The target, an OB domain-containing protein from Actinomycetaceae, poses a problem of mixed chemistry. Its strands and loops set methionine, isoleucine and tryptophan side chains among arginines and polar amides, so a binder has to cover greasy surface without stranding charged or hydrogen-bonding groups away from water.

Target sequence: MTNRRMTASSLTLPTRLIDQPRTDIAALKPRMRAVVSGRVVAITYPIEGSSMILRAHLKDETGTLIVAWPGRREIPGVHVGARMVVEGNVMYQSSEQLLWNPHFQILEDDDG

Starting design, a 70-residue minibinder: QKKIDPIDAAELQMKFYEKYGDAKKAFEELKKELKKMGINVSKLEAAVKKNGVGEPYYANEPAFAEYLNQ

Modelled complex:
Amino acid sequence: MTNRRMTASSLTLPTRLIDQPRTDIAALKPRMRAVVSGRVVAITYPIEGSSMILRAHLKDETGTLIVAWPGRREIPGVHVGARMVVEGNVMYQSSEQLLWNPHFQILEDDDG
Amino acid sequence: QKKIDPIDAAELQMKFYEKYGDAKKAFEELKKELKKMGINVSKLEAAVKKNGVGEPYYANEPAFAEYLNQ
């Protein structure tokens, strides 16, 4: 489990995405701000020689959404099977619906 | 003081990253464009210097627009 924020004594946890209302992927509209949760069912790596963008395919009961992070080959906790909540604006890249560089939170059940 | 719609800001960020293919170069060119548009980039510059342009966690879409709309 990666640290989301380090605080010493004064600032508490940031606003928790898990507590925000979710939007079904099928209900997403252009330019809407959305909070979406789901499970990563695929990760697509950039082709060598192209822009480095980590793409995860996040699936809920209604569809699949691409979540993209520029400049990363990998992000701790983001792997096939991971559950996560993302927040961002619905955008389009080459006709594909995606969240670009969103705020996110990894959702895992701790063994302990 | 000029402000930018958060979605327009994110679309510009994505467009420049696609065009230049390198986070540092894309950021420098994006700053030039924002300045031409009359957008104050000082807060964004300070944040990127502190946290790095290759650290998307700190310049993700919601925070990116906030750095521009002082």
């Amino acid at each position: 489990m990666t640290n989301r924020r380090m605080t010493a004594s004064s600032l508490t946890l940031p606003t928790r995405l898990i507590d925000q209302p979710r939007t079904d992927i099928a209900a997403l509209k252009p330019r809407m701000r959305a909070v979406v949760s789901g499970r990563v069912v695929a990760i697509t790596y950039p082709i060598e020689g192209s822009s480095m963008i980590l793409r995860a395919h996040l699936k809920d009961e209604t569809g699949t959404l691409i979540v993209a992070w520029p400049g990363r080959r990998e992000i701790p906790g983001v792997h096939v099977g991971a559950r996560m909540v993302v927040e961002g604006n619905v955008m389009y890249q080459s006709s594909e619906q995606l969240l670009w560089n969103p705020h996110f939170q990894i959702l895992e059940d701790d063994d302990g | 003081q000029k402000k930018i719609d958060p979605i327009d800001a994110a679309e510009l960020q994505m467009k420049f990253y696609e065009k230049y293919g390198d986070a540092k170069k894309a950021f420098e060119e994006l700053k030039k464009e924002l300045k031409k548009m009359g957008i104050n980039v000082s807060k964004l510059e300070a944040a990127v210097k502190k946290n790095g342009v290759g650290e998307p966690y700190y310049a993700n879409e919601p925070a990116f627009a906030e750095y521009l709309n002082q």

All structures and binding effects here come from structure prediction, and none from an experiment. Each design is made from, and compared with, the best one so far, called the working design.

## Design 1: positions 7, 13, 62 and 63

I7->A + Q13->F + P62->A + A63->F underperforms in silico. In the starting design, I7 on helix 1 rests against the target's R31 and N89. The binder's Q13 and P62 only graze target W100 and R33, respectively, and its A63 has no steady partner. The variant cannot be placed reliably on the target, so the loss cannot be traced to any one contact or replacement.

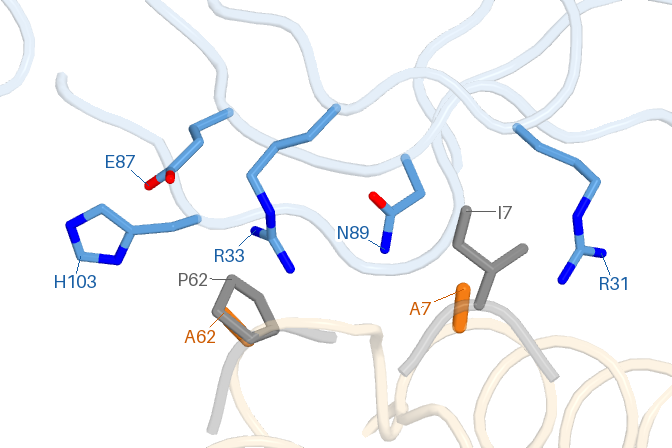
I7->A and P62->A, laid onto the earlier pose, with old side chains gray, new ones orange and target R31, R33, E87, N89 and H103 blue. Dashes in these pictures mark polar contacts in a single prediction; the text goes by what most predictions agree on, which may be fewer bonds.

## Design 2: glutamine at 11

E11->Q leaves predicted binding about the same. The amide keeps glutamate's contact with target M91 but gives up its salt bridge to target R31, and the bridge from binder E61 to target R33 also disappears. A charge at position 11 therefore seems dispensable. A tie does not displace the working design, so E11 stays.

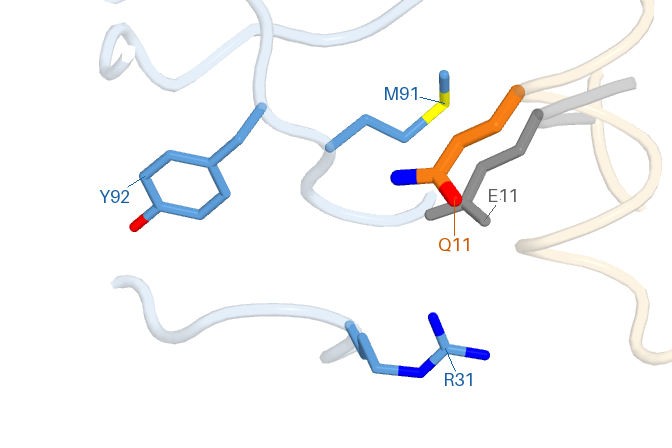
E11->Q beside target R31, M91 and Y92.

## Design 3: aspartate at 18

E18->D performs on a par with the working design in silico. Glutamate lies against target Q93 and hydrogen-bonds to it, whereas aspartate, one methylene shorter, scarcely reaches it. The binder shifts and its E61 loses the bridge to target R33. Apparently the bond to Q93 adds little in this setting.

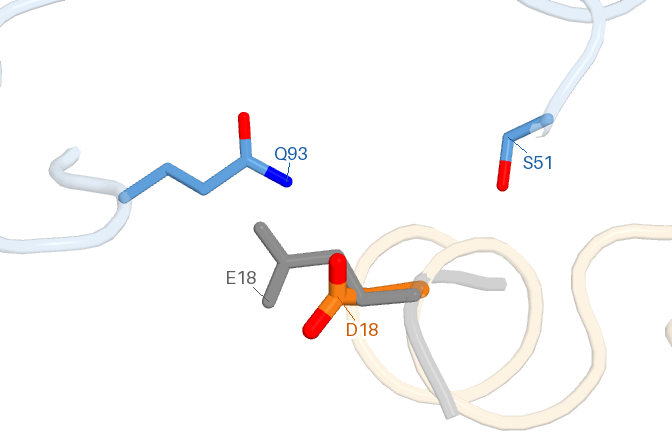
E18->D with target S51 and Q93.

## Design 4: asparagine at 17

With Y17->N, predicted binding is essentially unchanged. Tyrosine covers the target's I53, P70 and W100 and hydrogen-bonds to the backbone of its M52 and G71; asparagine has just a backbone hydrogen bond to target S51. Binder E11 also leaves target M91, and binder E61 loses its salt bridge.

New contacts may compensate: the binder's Q13, Y58 and E61 engage the target's W100, G71 and M91, respectively. A tie can hide considerable rearrangement.

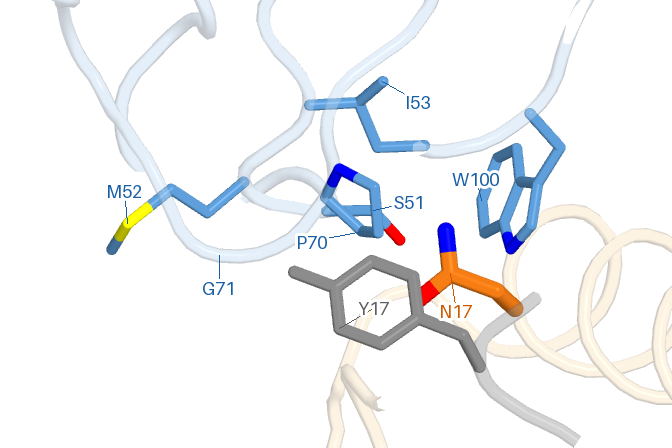
Y17->N among target S51, M52, I53, P70, G71 and W100.

## Design 5: lysine at 7

I7->K makes no appreciable difference in silico. Lysine lies against target R31 and N89 just as isoleucine does. A positive residue beside an arginine might seem costly, but lysine's methylene chain can plausibly supply the nonpolar contact while its charged tip reaches water.

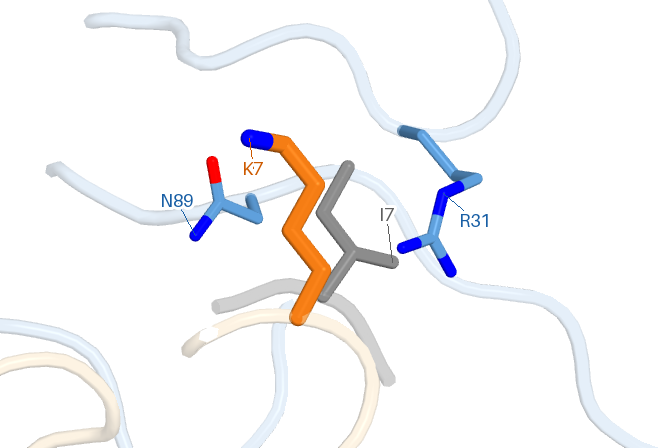
I7->K next to target R31 and N89.

## Design 6: arginine at 14

Predicted binding holds steady with M14->R. Arginine preserves methionine's contacts with target M91 and W100, and also touches and hydrogen-bonds to target Q93. Meanwhile binder E18 stops leaning on that glutamine, and binder E61 loses its salt bridge. A long, flexible side chain appears able to stand in for methionine, even with a charge at its end.

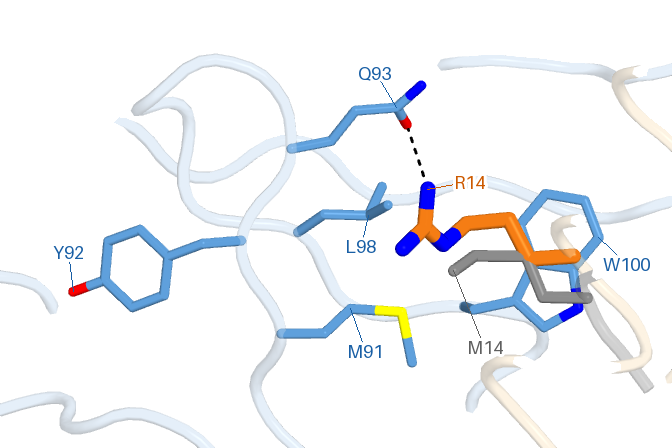
M14->R with target M91, Y92, Q93, L98 and W100.

## Design 7: aspartate at 14

M14->D is predicted to diminish binding. No dependable binding arrangement emerges, so any explanation rests on what methionine does, which is to span target M91 and W100. Aspartate is probably too short for that job, and would bring a strongly hydrated carboxylate up to a nonpolar surface.

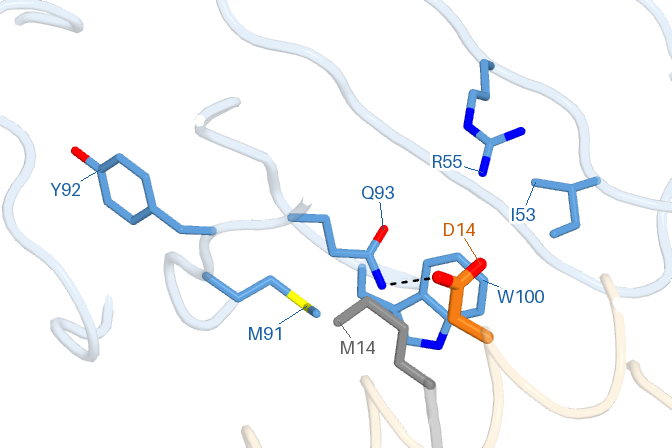
M14->D with target I53, R55, M91, Y92, Q93 and W100.

## Design 8: asparagine at 18

E18->N outperforms the starting design in silico and becomes the working design. Asparagine retains a hydrogen bond to target Q93 and adds one to target R55, although binder E61 loses its bridge to target R33. Since the similarly sized aspartate brings no gain, shortening alone is an unlikely cause. The amide's ability to both donate and accept hydrogen bonds may suit these neighbors.

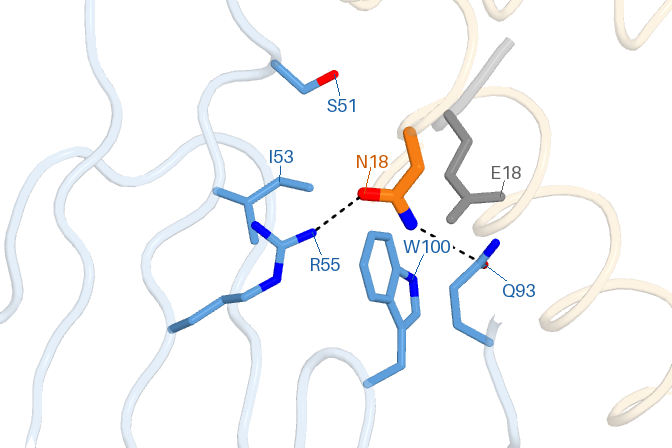
E18->N among target S51, I53, R55, Q93 and W100.

## Design 9: glutamine at 58

Y58->Q has no clear effect on predicted binding. This loop tyrosine sits against target P70 and G71 and makes a backbone hydrogen bond to target N101. Glutamine holds no lasting contact, and the binder moves. The contacts do not explain why this costs so little. Y58 stays.

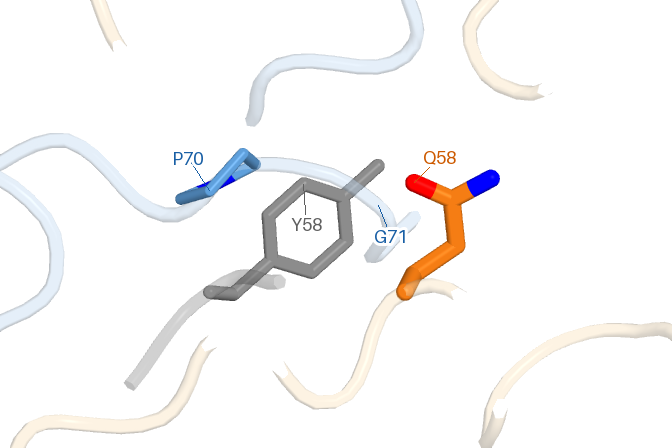
Y58->Q near target P70 and G71, with the old binder laid onto the new pose.

## Design 10: positions 18, 56, 57 and 62

N18->E + P56->G + Y57->E + P62->E is predicted to boost binding greatly, and the whole set is carried forward. The restored E18 exchanges asparagine's hydrogen bonds for a salt bridge with target R55 and contact with target I53. On helix 4, where P62 has no steady partner, E62 forms a salt bridge with target R33 and a hydrogen bond to target H103. In the binder's loop, previously unengaged at both positions, G56 brushes target R72 and E57 remains free.

The binder also settles differently. Its A10 and Q13 now lie against target W100, while its Y17 leaves that ring and bonds to target M52 backbone to backbone. Pairing acids with arginines plausibly helps, and removing prolines may allow the shift, but no single replacement can take the credit.

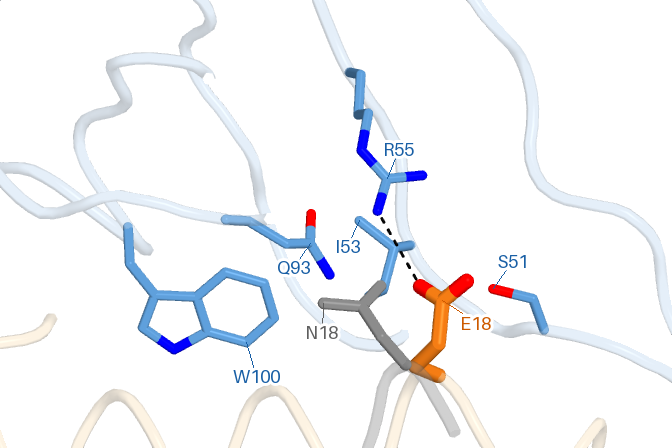
N18->E with target S51, I53, R55, Q93 and W100.

## Design 11: isoleucine at 13

Q13->I underperforms severely in silico. In the working design, glutamine fits against target P70 and W100 and hydrogen-bonds to the latter. With isoleucine, the binder's placement becomes uncertain. A branched, purely nonpolar side chain cannot make that bond and may fit poorly, however greasy its neighbors look.

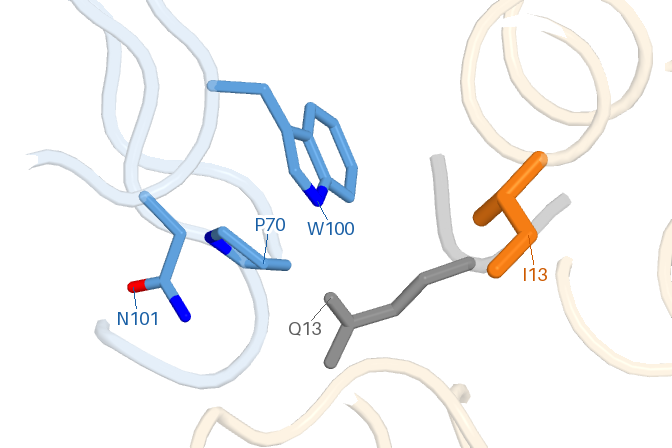
Q13->I beside target P70, W100 and N101.

## Design 12: aspartate at 61

E61->D is predicted to boost binding and joins the working design. This helix 4 residue keeps its salt bridge with target R33, along with its backbone hydrogen bond and contact with target N101, but gives up a hydrogen bond to target N89. Elsewhere, binder A23 meets target M52, and binder E62 nestles against target R33, though also near the like charge of target E87. The shorter acid may let the surfaces sit closer together.

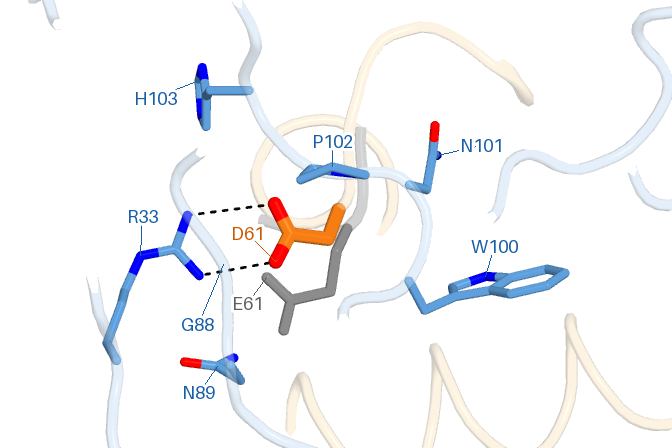
E61->D among target R33, G88, N89, W100, N101, P102 and H103.

## Design 13: asparagine at 7

In silico, I7->N underperforms the working design. Asparagine still touches target R31 and N89, but farther along helix 1, A10 leaves target W100, Q13 leaves target P70, and Y17 loses its backbone bond to target M52. Gains that include salt bridges from binder D8 and E11 to target R31 do not make up the difference. Given that lysine is tolerated in the starting design, position 7 seems to want a stretch of hydrocarbon.

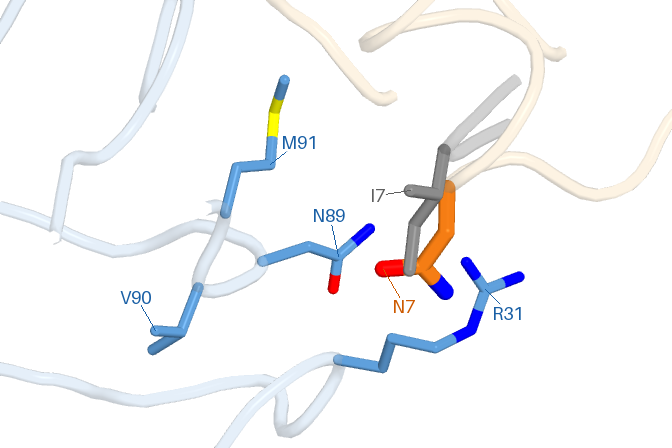
I7->N with target R31, N89, V90 and M91.

## Design 14: asparagine at 14

M14->N is predicted to diminish binding sharply. Methionine now lies across the target's Q93, L98 and W100. Asparagine touches target M91, Q93 and W100 and hydrogen-bonds to Q93, but misses L98. New polar contacts form elsewhere, while the binder's A10, Y58 and E62 lose interactions with target M91, P70 and H103, respectively. Together with the arginine and aspartate results, this suggests that length and nonpolar surface matter here, and that a hydrogen bond is no substitute.

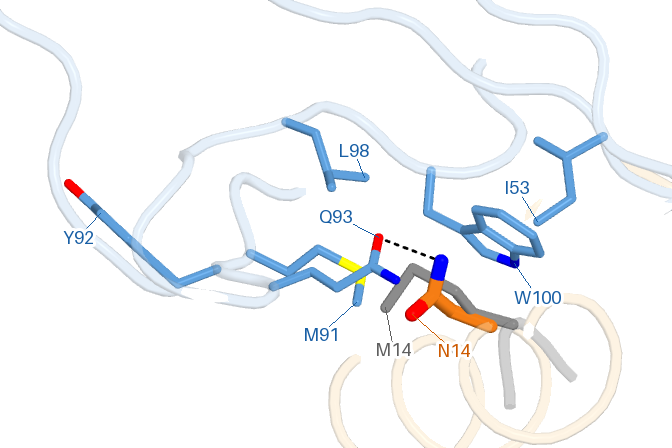
M14->N among target I53, M91, Y92, Q93, L98 and W100.

## Design 15: positions 13, 57, 59 and 62

Q13->F + E57->Y + A59->T + E62->F underperforms by a wide margin in silico. F13 touches target W100 without glutamine's hydrogen bond or its contact with target P70. F62 lies against target E87, G88 and H103, but forfeits the salt bridge to R33 and the hydrogen bond to H103. In the binder's loop, Y57 only skims the target, and T59 gains a backbone hydrogen bond to target W100. The binder shifts, and although the lost polar links are plausible causes, this design cannot separate them.

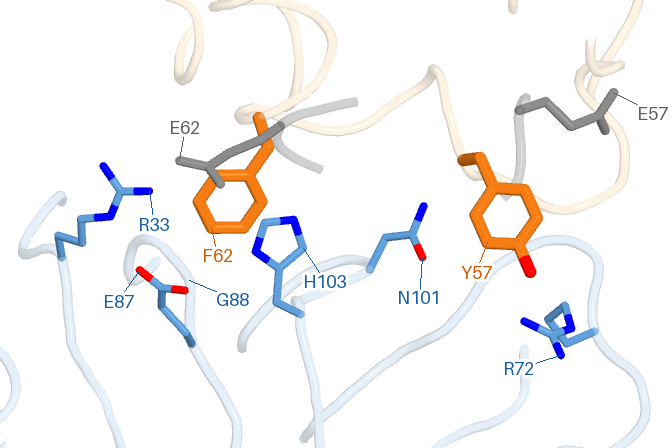
E62->F and E57->Y with target R33, R72, E87, G88, N101 and H103.

## Design 16: positions 11, 18, 61 and 62

E11->Q + E18->F + D61->P + E62->D is predicted to diminish binding. Q11 stays on target M91 and adds a hydrogen bond to the backbone of target Y92. F18 covers target I53, Q93 and W100 but cannot form the salt bridge to R55. P61 touches target W100 and N101, lacking aspartate's salt bridge and backbone bond, while D62 keeps only the bridge to target R33. The added nonpolar contact seems not to repay the lost polar pairings, though each replacement's share is unknown.

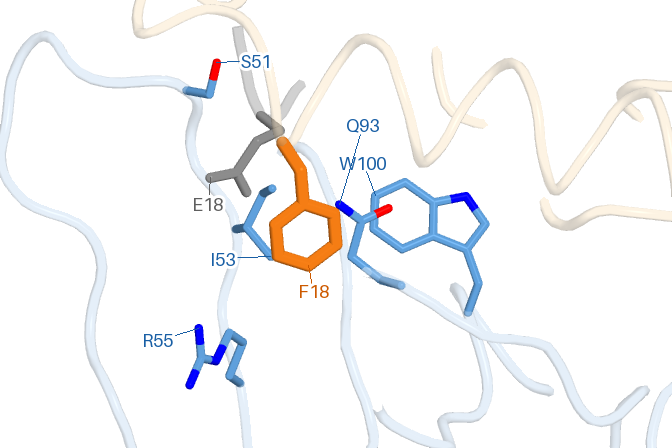
E18->F beside target S51, I53, R55, Q93 and W100.

## Design 17: arginine at 62

E62->R heavily underperforms the working design in silico. Glutamate pairs with target R33 and hydrogen-bonds to target H103 while sitting near the negative target E87. Arginine reverses the arrangement, pairing with E87 but bringing positive charge against R33 and dropping the H103 bond. The binder's Q13 and Y58 also come off target P70, and its A23 off target M52. R33 appears to be the more important charge to satisfy.

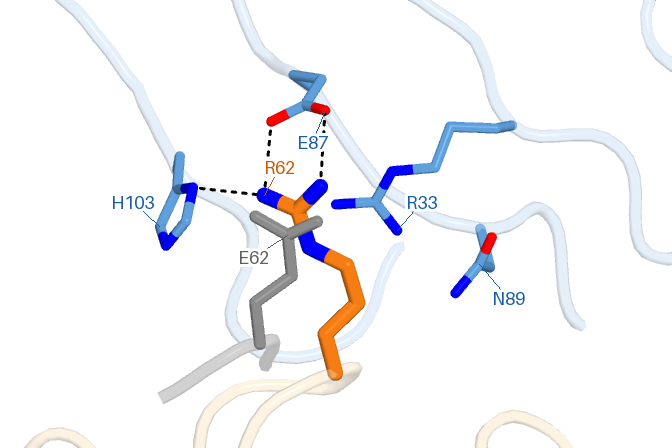
E62->R with target R33, E87, N89 and H103.

## Design 18: phenylalanine at 13

On its own, Q13->F is predicted to diminish binding greatly. The ring hardly reaches target W100, and glutamine's hydrogen bond and contact with target P70 are gone. The binder shifts, its A10 leaves target W100, and its Y17 loses both the backbone-to-backbone bond with target M52 and contact with target G71. As with isoleucine, the likely lesson is that this spot favors a slender side chain with a polar tip.

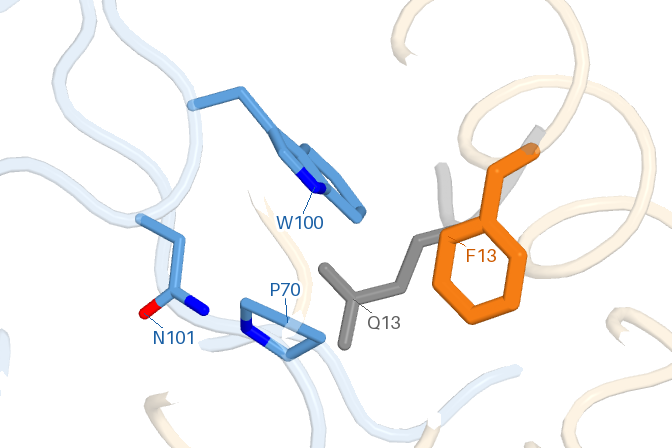
Q13->F next to target P70, W100 and N101.

## What the target wants

The best design overall is design 12, which carries P56->G + Y57->E + E61->D + P62->E, with position 18 back at its original glutamate. It far outperforms the starting design in silico, and its interface is predicted with confidence.

Final sequence: QKKIDPIDAAELQMKFYEKYGDAKKAFEELKKELKKMGINVSKLEAAVKKNGVGEGEYANDEAFAEYLNQ

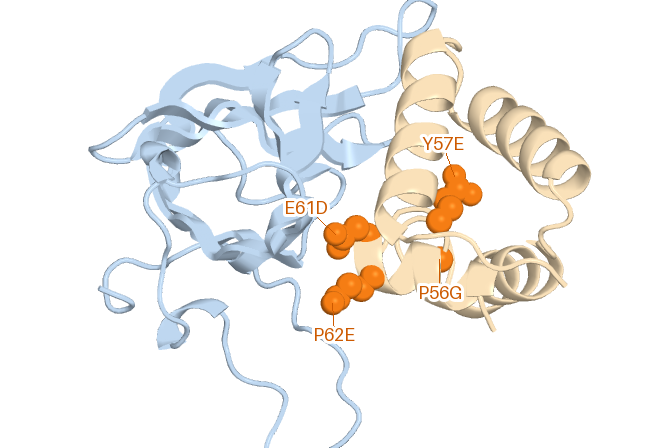
The whole final complex, with the target pale blue, the binder pale orange and side chains that differ from the start as orange spheres.

The predictions favor a binder that lays helix 1 across the surface around target W100. Binder position 13 prefers glutamine, which both touches and hydrogen-bonds to that tryptophan. Position 14 wants a long side chain such as methionine, and position 7 one with enough hydrocarbon to rest on target R31 and N89. The binder's A10, Y17 and Y58 extend the contact, although A10 is untested and each tyrosine can be replaced at little predicted cost in an earlier working design.

Around this center, the predictions favor acids facing the target's arginines. The clearest cases are a short aspartate at binder position 61 and a glutamate at 62, both paired with target R33. Binder E18 pairs with target R55, though asparagine does better in the starting context, and the untested binder D5 pairs with target R31.

The replacements to avoid, by these predictions, are branched or aromatic hydrophobes at binder position 13, short polar residues at 7 and 14, and a positive charge at 62. Extra salt bridges to target R31 turn up in several designs that underperform in silico, so they appear to be a poor trade for a close fit around target W100 and P70.